The site on Cas2, a CRISPR-associated endoribonuclease from Cyanophyceae, posed a problem of mixed chemistry. Hydrophobic side chains lay among acidic residues, amides and exposed backbone, so a nanobody had to cover nonpolar surface while replacing the hydrogen bonds that neighboring polar groups would otherwise make with water.

Target sequence: MRGVKSTFIFDSQQKSPEAITHTGQKIDVFYVVTYDIVCDRRRKKVSDLLEGYGQRVQYSVFECVLTKAQYKQLCTRMKERVNLDEDSIRFYPISDHTLGQVELWGGKDLTKPPSSTIV

Starting nanobody: QVQLVESGGGLVQAEGSLRLSCLVSGDVSNYFFMGWYRQAPGKQREFVARIGRKGSTQYADSVRGRFTISKDNSKKTLYLQMGSLQPEDTAVYYCRLVSRGFYWGQGTQVTVSS

Backbone model:
């Protein structure tokens, strides 16, 4: 059970990352939120809700960066707006490692959001 | 490969204003979000404001209505206009880029005296 030395060595080399600096790790997490909602009114309520937490990147796909508290709040408010017998909502947390592997193809300047501002 | 350099911090009296800038160097053509965070002495770093690549913005409740985040993609610069500053806004302010990696600036000190 005394693997403390080898565990400590691994931990000390990778531990300081709560570390304050480079990930801001526990501060927030990147999420992809997707939905399939049959009712037009509920779909609008869901998209309006998500606009307050992130950025629409496709018709039913948002990217969000959320603290633990913001994630809990979003989930609570989402439950108030959906009918789980008919709707599906998916929250995909994306680790820092996986985010570094994301590929983005297309969509560049093909559709500009009406309120987008380049400053 | 990506670097973030903040500027514009300093000492200001309560109710005053400051504008922070963050110059981004390196390849940022495929970022997701840019943002500002702050850390007051003895506290955890906290979210202040965030702007998405397509322009959507989010603010912490404590700064909504007083701070404005904006960006200038041609200058690769993120801004935070801070108005109606109060002593509790005193902190080190950090620029953050969320892209295929997470990047932080070195921070710039903002001190609001009463």
């Amino acid at each position: 059970m005394r693997g403390v030395k080898s565990t400590f060595i691994f931990d000390s080399q990778q531990k300081s990352p709560e570390a304050i600096t480079h990930t801001g790790q526990k501060i927030d997490v990147f999420y992809v939120v997707t939905y399939d909602i049959v009712c037009d009114r509920r779909r609008k309520k869901v998209s309006d809700l998500l606009e307050g937490y992130g950025q629409r990147v496709q018709y039913s796909v948002f990217e969000c960066v959320l603290t633990k508290a913001q994630y809990k709040q979003l989930c609570t408010r989402m439950k108030e707006r959906v009918n789980l017998d008919e709707d599906s909502i998916r929250f995909y947390p994306i680790s820092d490692h996986t985010l570094g592997q994301v590929e983005l193809w297309g969509g560049k300047d093909l559709t500009k959001p009406p309120s987008s501002t380049i400053v | 490969q990506v670097q973030l350099v903040e500027s514009g911090g300093g000492l200001v009296q309560a109710e005053g204003s400051l504008r922070l800038s963050c110059l981004v160097s390196g390849d940022v053509s495929n970022y997701f979000f840019m943002g500002w965070y702050r850390q007051a002495p003895g506290k955890q770093r906290e979210f202040v404001a965030r702007i998405g690549r397509k322009g959507s913005t989010q603010y912490a409740d404590s700064v909504r209505g007083r701070f404005t985040i904006s960006k200038d993609n041609s200058k690769k610069t993120l801004y935070l206009q801070m108005g109606s500053l109060q002593p509790e806004d005193t902190a080190v302010y950090y620029c953050r880029l969320v892209s295929r990696g997470f990047y932080w600036g070195q921070g710039t000190q903002v001190t609001v005296s009463s």

Structures and outcomes alike were computed, with prediction rather than experiment deciding each comparison. Residues were numbered sequentially along each chain, not by an antibody scheme. Each mutant was made from, and judged against, the best design so far, called the baseline.

Applied to the starting baseline, F33V+S99F was predicted to disfavor binding strongly. Binder F33, in CDR1, had packed against target strand residues F30, Q55, E63, C64 and V65, while binder S99, in CDR3, only grazed target L99. The mutant could not be placed reliably, and the pair alone did not show which substitution was responsible.

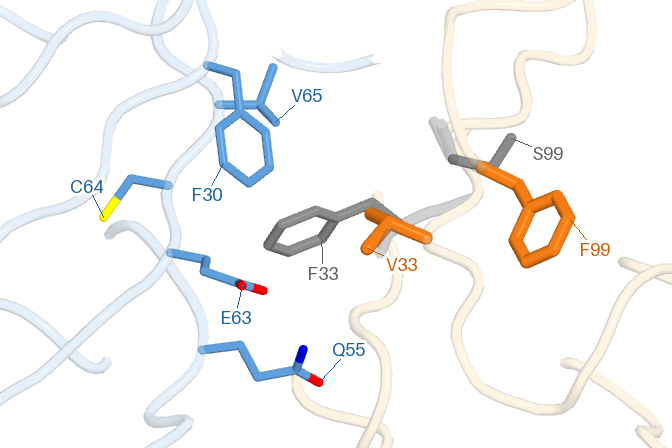
F33V+S99F overlaid on the earlier pose, with old side chains gray, new ones orange, and target F30, Q55, E63, C64 and V65 blue. Throughout, dashed lines are the polar contacts of just the one model drawn; only those that persist from model to model count as bonds in the text.

In terms of predicted binding, F33V alone was a large step backward. It too gave no dependable pose, so this substitution was sufficient for a heavy loss. Valine is hydrophobic but short and branched, and probably could not span the surface that phenylalanine had covered.

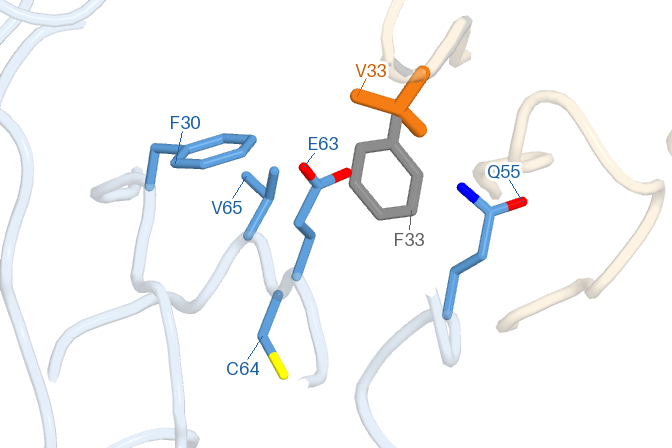
F33V overlaid on the earlier pose, beside target F30, E63 and V65.

The R100I mutant had far weaker modelled binding than the baseline. In CDR3, binder R100 had paired backbone to backbone with target G100, hydrogen-bonded to the backbone of target V102 and formed a salt bridge with target E103. No trustworthy complex emerged, plausibly because isoleucine offers neither charge nor side-chain donors.

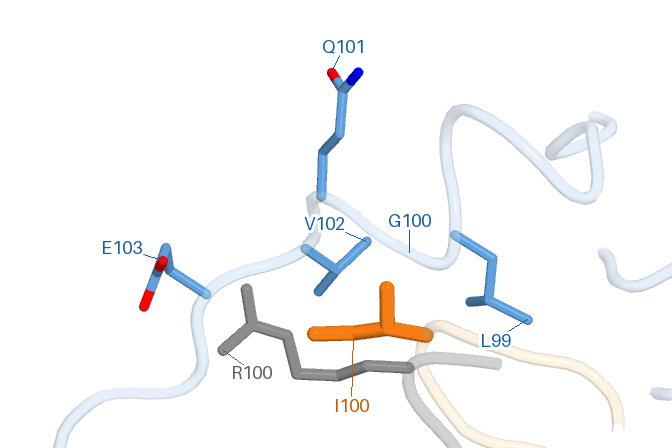
R100I overlaid on the earlier pose, near target G100, V102 and E103.

Introducing S99N+R100Y into CDR3 strongly disfavored computed binding. The arginine that had engaged target G100, V102 and E103 was again removed, and the pose became uncertain. An aromatic ring with a hydroxyl may have been a poor stand-in, although the asparagine's share could not be separated.

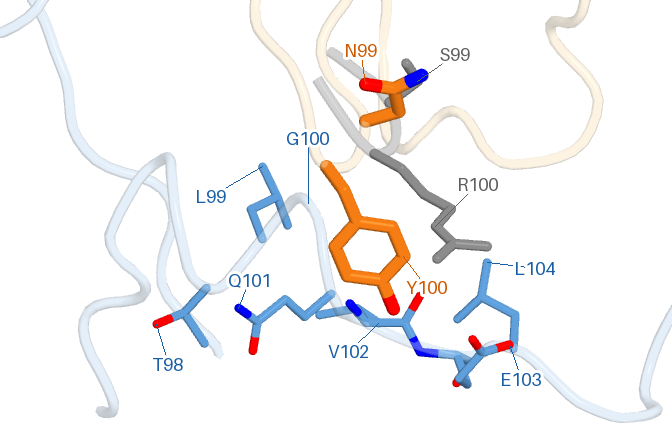
S99N+R100Y overlaid on the earlier pose, along target T98 through L104.

For predicted binding, R100S was a major setback. The mutant had no reliable placement against the target. Because small, polar serine fared as poorly as isoleucine, the likelier cause was the loss of arginine's reach, charge or hydrogen bonding, rather than crowding by its replacement.

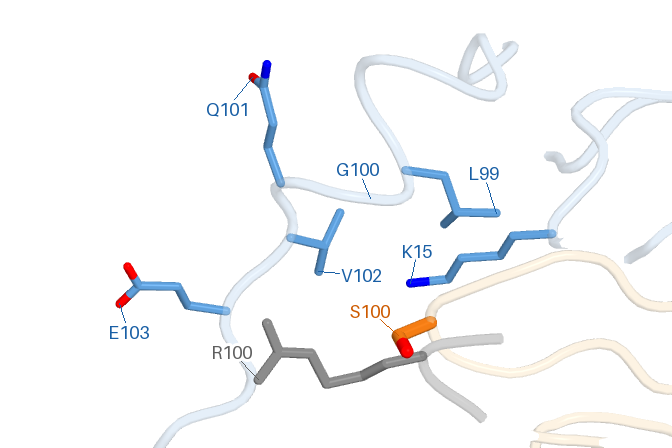
R100S with target G100, V102 and E103.

The F33N mutant was expected to bind far more weakly than the baseline. An amide replaced the ring that had rested on target F30 and V65, and the complex was left ill-defined. Together with valine, this suggested that the position needed a sizeable nonpolar side chain.

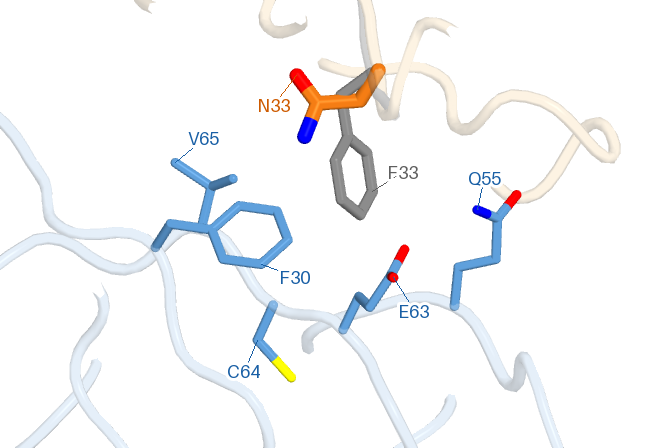
F33N overlaid on the earlier pose, facing target F30, Q55 and V65.

Applied to the baseline, S56P was predicted to be roughly binding-neutral. Proline in CDR2 lay against target Q55, as serine had. Binder K54 gained contact with target V57 while binder F32 lost contact with target V102, changes that may have offset each other. The substitution was not retained.

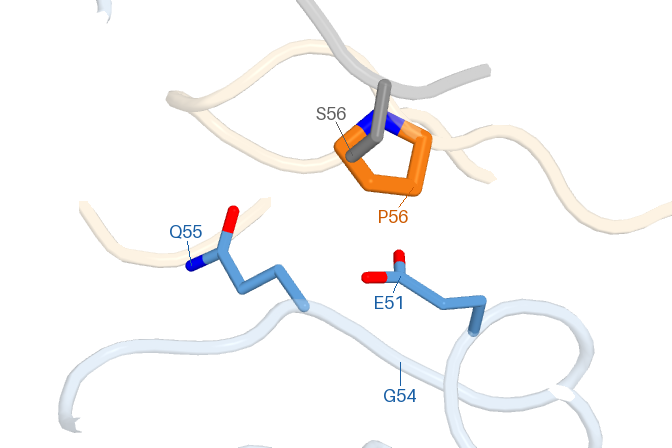
S56P with target E51, G54 and Q55.

In terms of computed binding, S56G+Q58N in CDR2 was a step backward. Glycine kept little of serine's contact with target Q55. In a shifted pose, binder N58 still leaned on target Y53 but hydrogen-bonded to the backbone of target E51 and G52, where glutamine had reached target G54. Framework F47 also met target Q70. The new contacts apparently did not repay the losses, and the starting design remained the baseline.

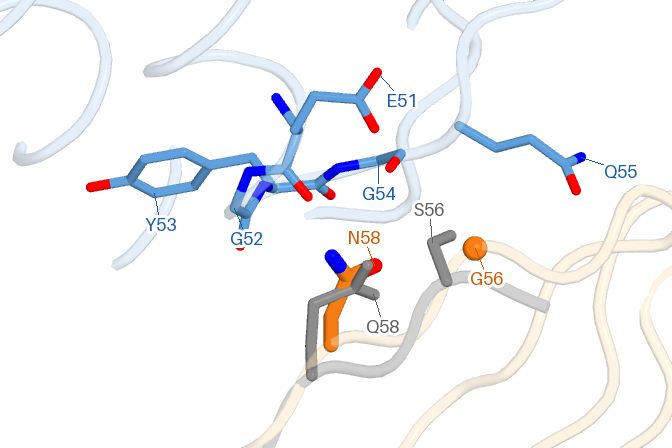
S56G+Q58N along target E51 through Q55.

The G52E mutant showed much weaker predicted binding. Binder G52, in CDR2, had only brushed target Q55, and with glutamate no credible pose was found. A carboxylate may have been unwelcome near target E63 and the surrounding backbone carbonyls.

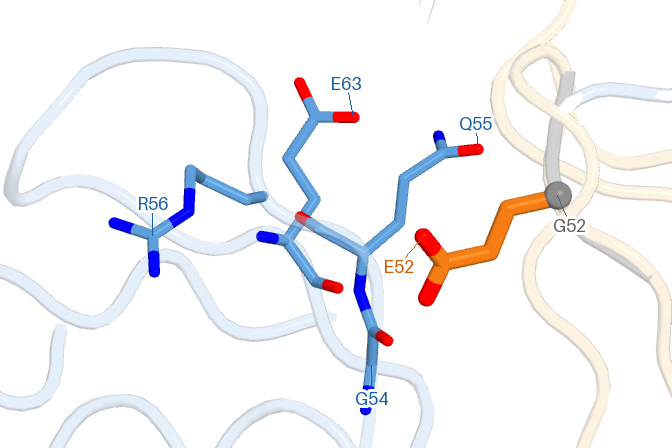
G52E overlaid on the earlier pose, near target Q55, R56 and E63.

Placing F102R in CDR3 was predicted to impair binding severely. Binder F102 had rested against target helix residues D96 and L99, whereas the mutant could not be positioned with confidence. Arginine might in principle pair with that aspartate, but nonpolar coverage seemed to matter more.

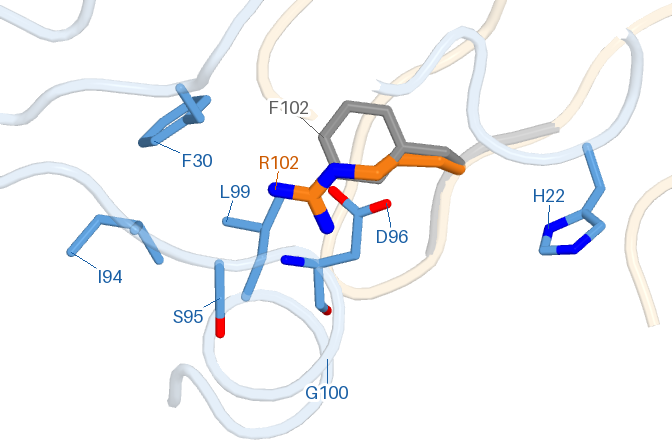
F102R overlaid on the earlier pose, beside target D96 and L99.

For modelled binding, G52F+K54E was a large loss. Binder G52 had lightly touched target Q55, and the backbone of binder K54 had hydrogen-bonded to it. The mutant's pose was unresolved, so the added ring, the charge reversal or both could have been at fault.

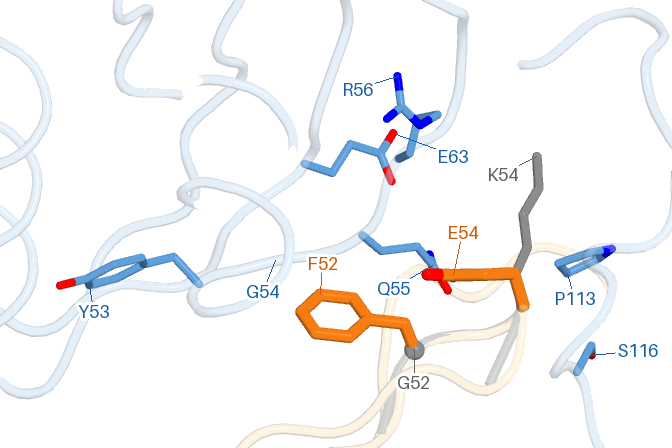
G52F+K54E overlaid on the earlier pose, near target Q55, R56 and E63.

The G52Y mutant was predicted to bind more strongly than the baseline. Where glycine had made almost no contact, tyrosine packed against target G54, Q55 and V65 and hydrogen-bonded to the V65 backbone. The pose moved: binder G55 and S56 gained hydrogen bonds to target Q55, binder R53 lost its own, and binder F33 drew away from target Q55 and E63. A neutral ring with a polar tip appeared to suit this mixture of side chains and backbone. G52Y was carried forward.

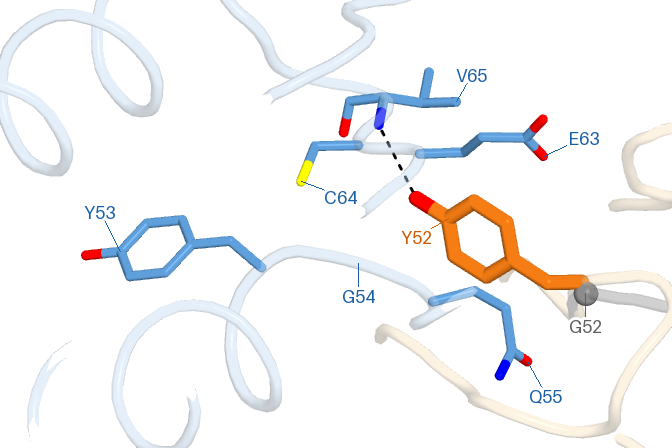
G52Y with target G54, Q55 and V65, the old binder overlaid on the new pose.

Applied to this new baseline, F33M favored predicted binding. Phenylalanine had by then been touching target F30 and V65, and methionine kept only V65. As the pose adjusted, binder Y52 exchanged packing on target V65 for C64 and gained a hydrogen bond to the backbone of target Y53. Binder R50 gained a hydrogen bond to target Q70 but lost its salt bridge with target D28 and its packing on target V65. Methionine, longer than valine or asparagine and more flexible than phenylalanine, may have preserved nonpolar contact while letting CDR2 settle. F33M was kept.

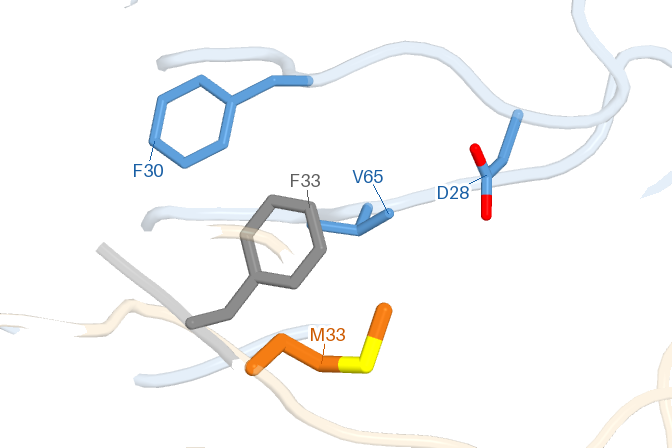
F33M with target D28, F30 and V65.

In terms of predicted binding, S99L was a large step backward. Serine had skimmed target L99, but the binder's new leucine found no lasting partner. The nanobody shifted, losing hydrogen bonds from its S56 to target Q55 and from its Q58 to the backbone of target E51, although binder R50 regained its salt bridge with target D28. The harm was probably indirect, with added bulk in CDR3 disturbing how CDR2 sat.

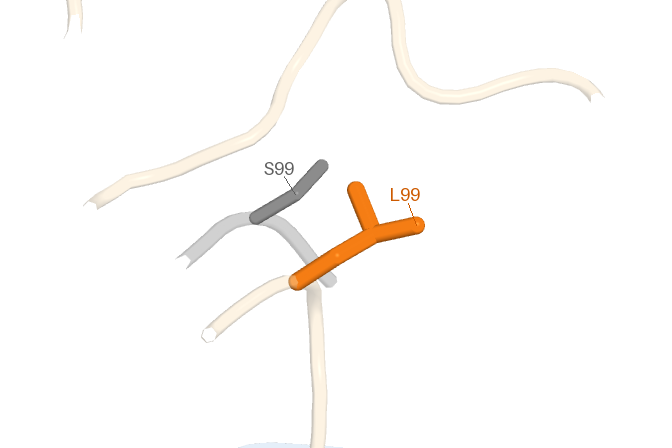
S99L, with no target residue close enough to be drawn.

The Y52R mutant had far weaker computed binding than the baseline. Tyrosine had hydrogen-bonded to the backbone of target Y53 and V65 while lying against target G54, Q55 and C64. Arginine yielded no reliable complex. With glutamate also disfavored earlier, this position seemed to tolerate neither charge.

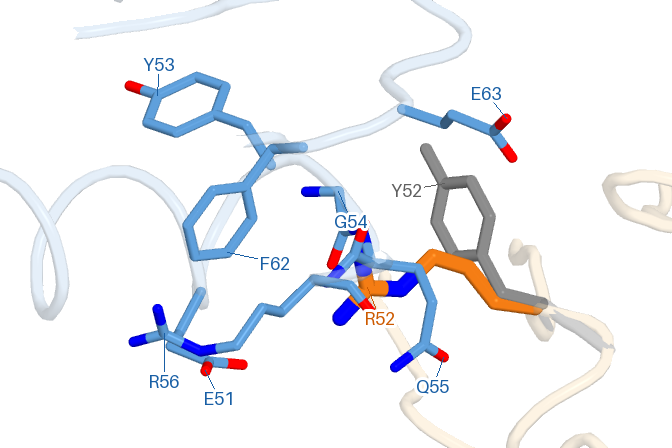
Y52R overlaid on the earlier pose, near target Y53, G54 and Q55.

Introducing Y52V+S56T strongly disfavored modelled binding. Valine touched only target Q55 and lacked tyrosine's bonds to the target backbone. Threonine gave up serine's hydrogen bonds to target Q55 and merely grazed target E51. In the altered pose, binder Q58 lost its bond to target E51, while the backbone of binder K54 gained one to target Q55. Either substitution could have driven the loss.

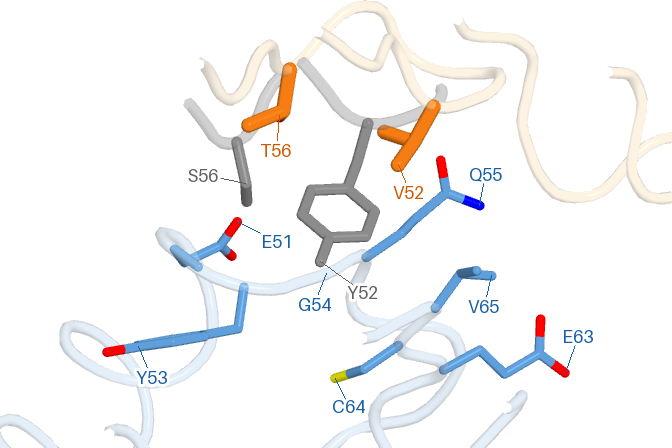
Y52V+S56T with target E51, Y53, Q55 and V65.

For predicted binding, K54G+S56N was an improvement over the baseline. Binder N56 kept the backbone hydrogen bond to target Q55 and traded serine's other contacts there for hydrogen bonds to the target E51 side chain and the backbone of target E51 and G54. Glycine surrendered most of lysine's contact with target Q55, and binder Y52 gained packing on target Y53. The amide plausibly suited this polar patch, and glycine may have eased the loop, but neither was tested alone. Both were carried forward.

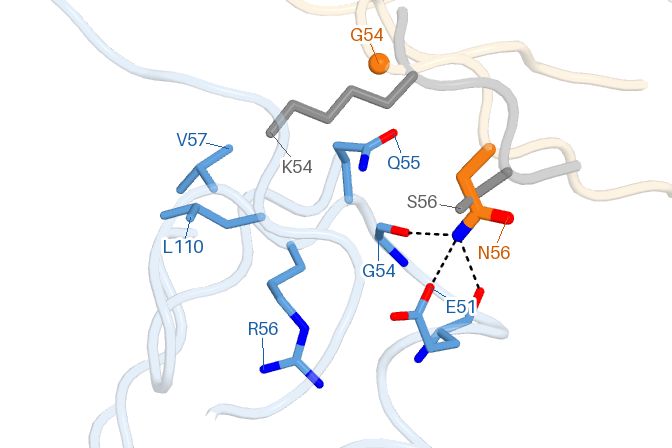
K54G+S56N with target E51, G54 and Q55.

The F32L+S99D mutant was expected to bind far more weakly than that baseline. In CDR1, leucine retained target F30 and E63 and picked up Q55, but lost phenylalanine's reach to target L99 and L104. Aspartate, like serine, scarcely met target L99. The pose moved, and despite new contacts with target D28 and T67, binder G55 and N56 lost backbone hydrogen bonds to target Q55, and binder Q58 its bond to target E51. The smaller side chain and the added charge were both possible causes, and neither substitution was kept.

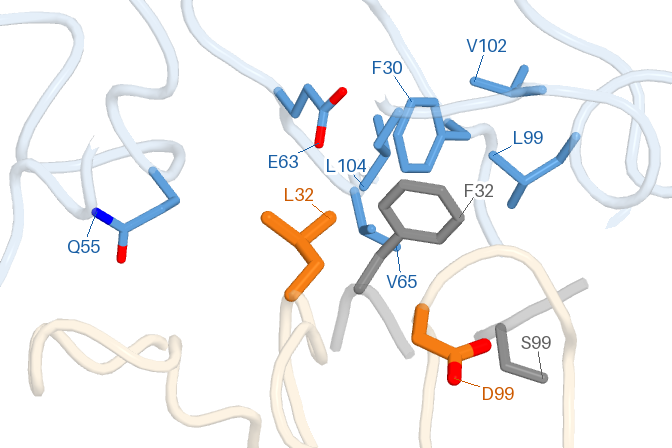
F32L+S99D with target F30, E63, L99 and L104.

The best design carried F33M+G52Y+K54G+S56N, with a confidently modelled interface and predicted binding far better than that of the starting nanobody.

Final sequence: QVQLVESGGGLVQAEGSLRLSCLVSGDVSNYFMMGWYRQAPGKQREFVARIYRGGNTQYADSVRGRFTISKDNSKKTLYLQMGSLQPEDTAVYYCRLVSRGFYWGQGTQVTVSS

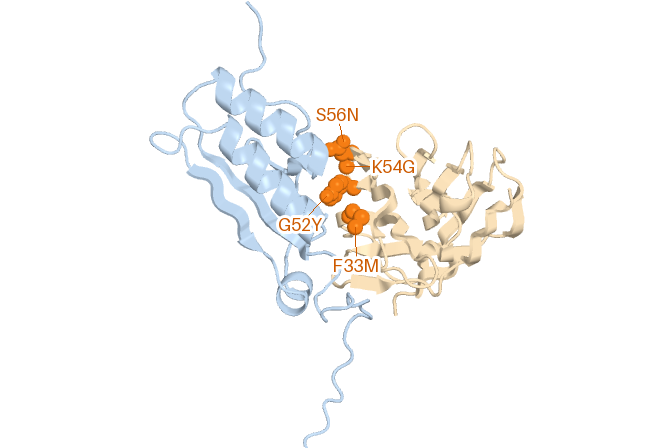
The whole final complex, with the target pale blue, the binder pale orange and side chains that differ from the start as orange spheres.

Overall, the predictions favored a CDR2 that met target E51 through Q55, and the nearby strand at C64 and V65, largely with neutral groups able to hydrogen-bond to backbone. That meant tyrosine at binder position 52 and asparagine at 56, the latter accompanied by glycine at 54, with binder R50 and Q58 in support. Binder position 33 called for a sizeable nonpolar side chain against target V65, and methionine was preferred to phenylalanine once the tyrosine was present.

The favored designs also kept binder F32 across target F30, L99 and L104, binder F102 against target D96 and L99, and binder R100 along the backbone of target G100 and V102. That arginine's salt bridge to target E103 was absent from the final model, so charge pairing may not have been its main contribution. Binder Y37, R45, R96 and W104 covered the target loop around E18, I27 and D28, but were never varied.

The predictions argued against short side chains at binder position 33, either charge at 52, leucine at 99, arginine at 102 and replacing R100. Recovering a salt bridge did not rescue mutants that lost CDR2 hydrogen bonds, which suggested that this target rewarded close nonpolar packing and a well-paired backbone more than added charge.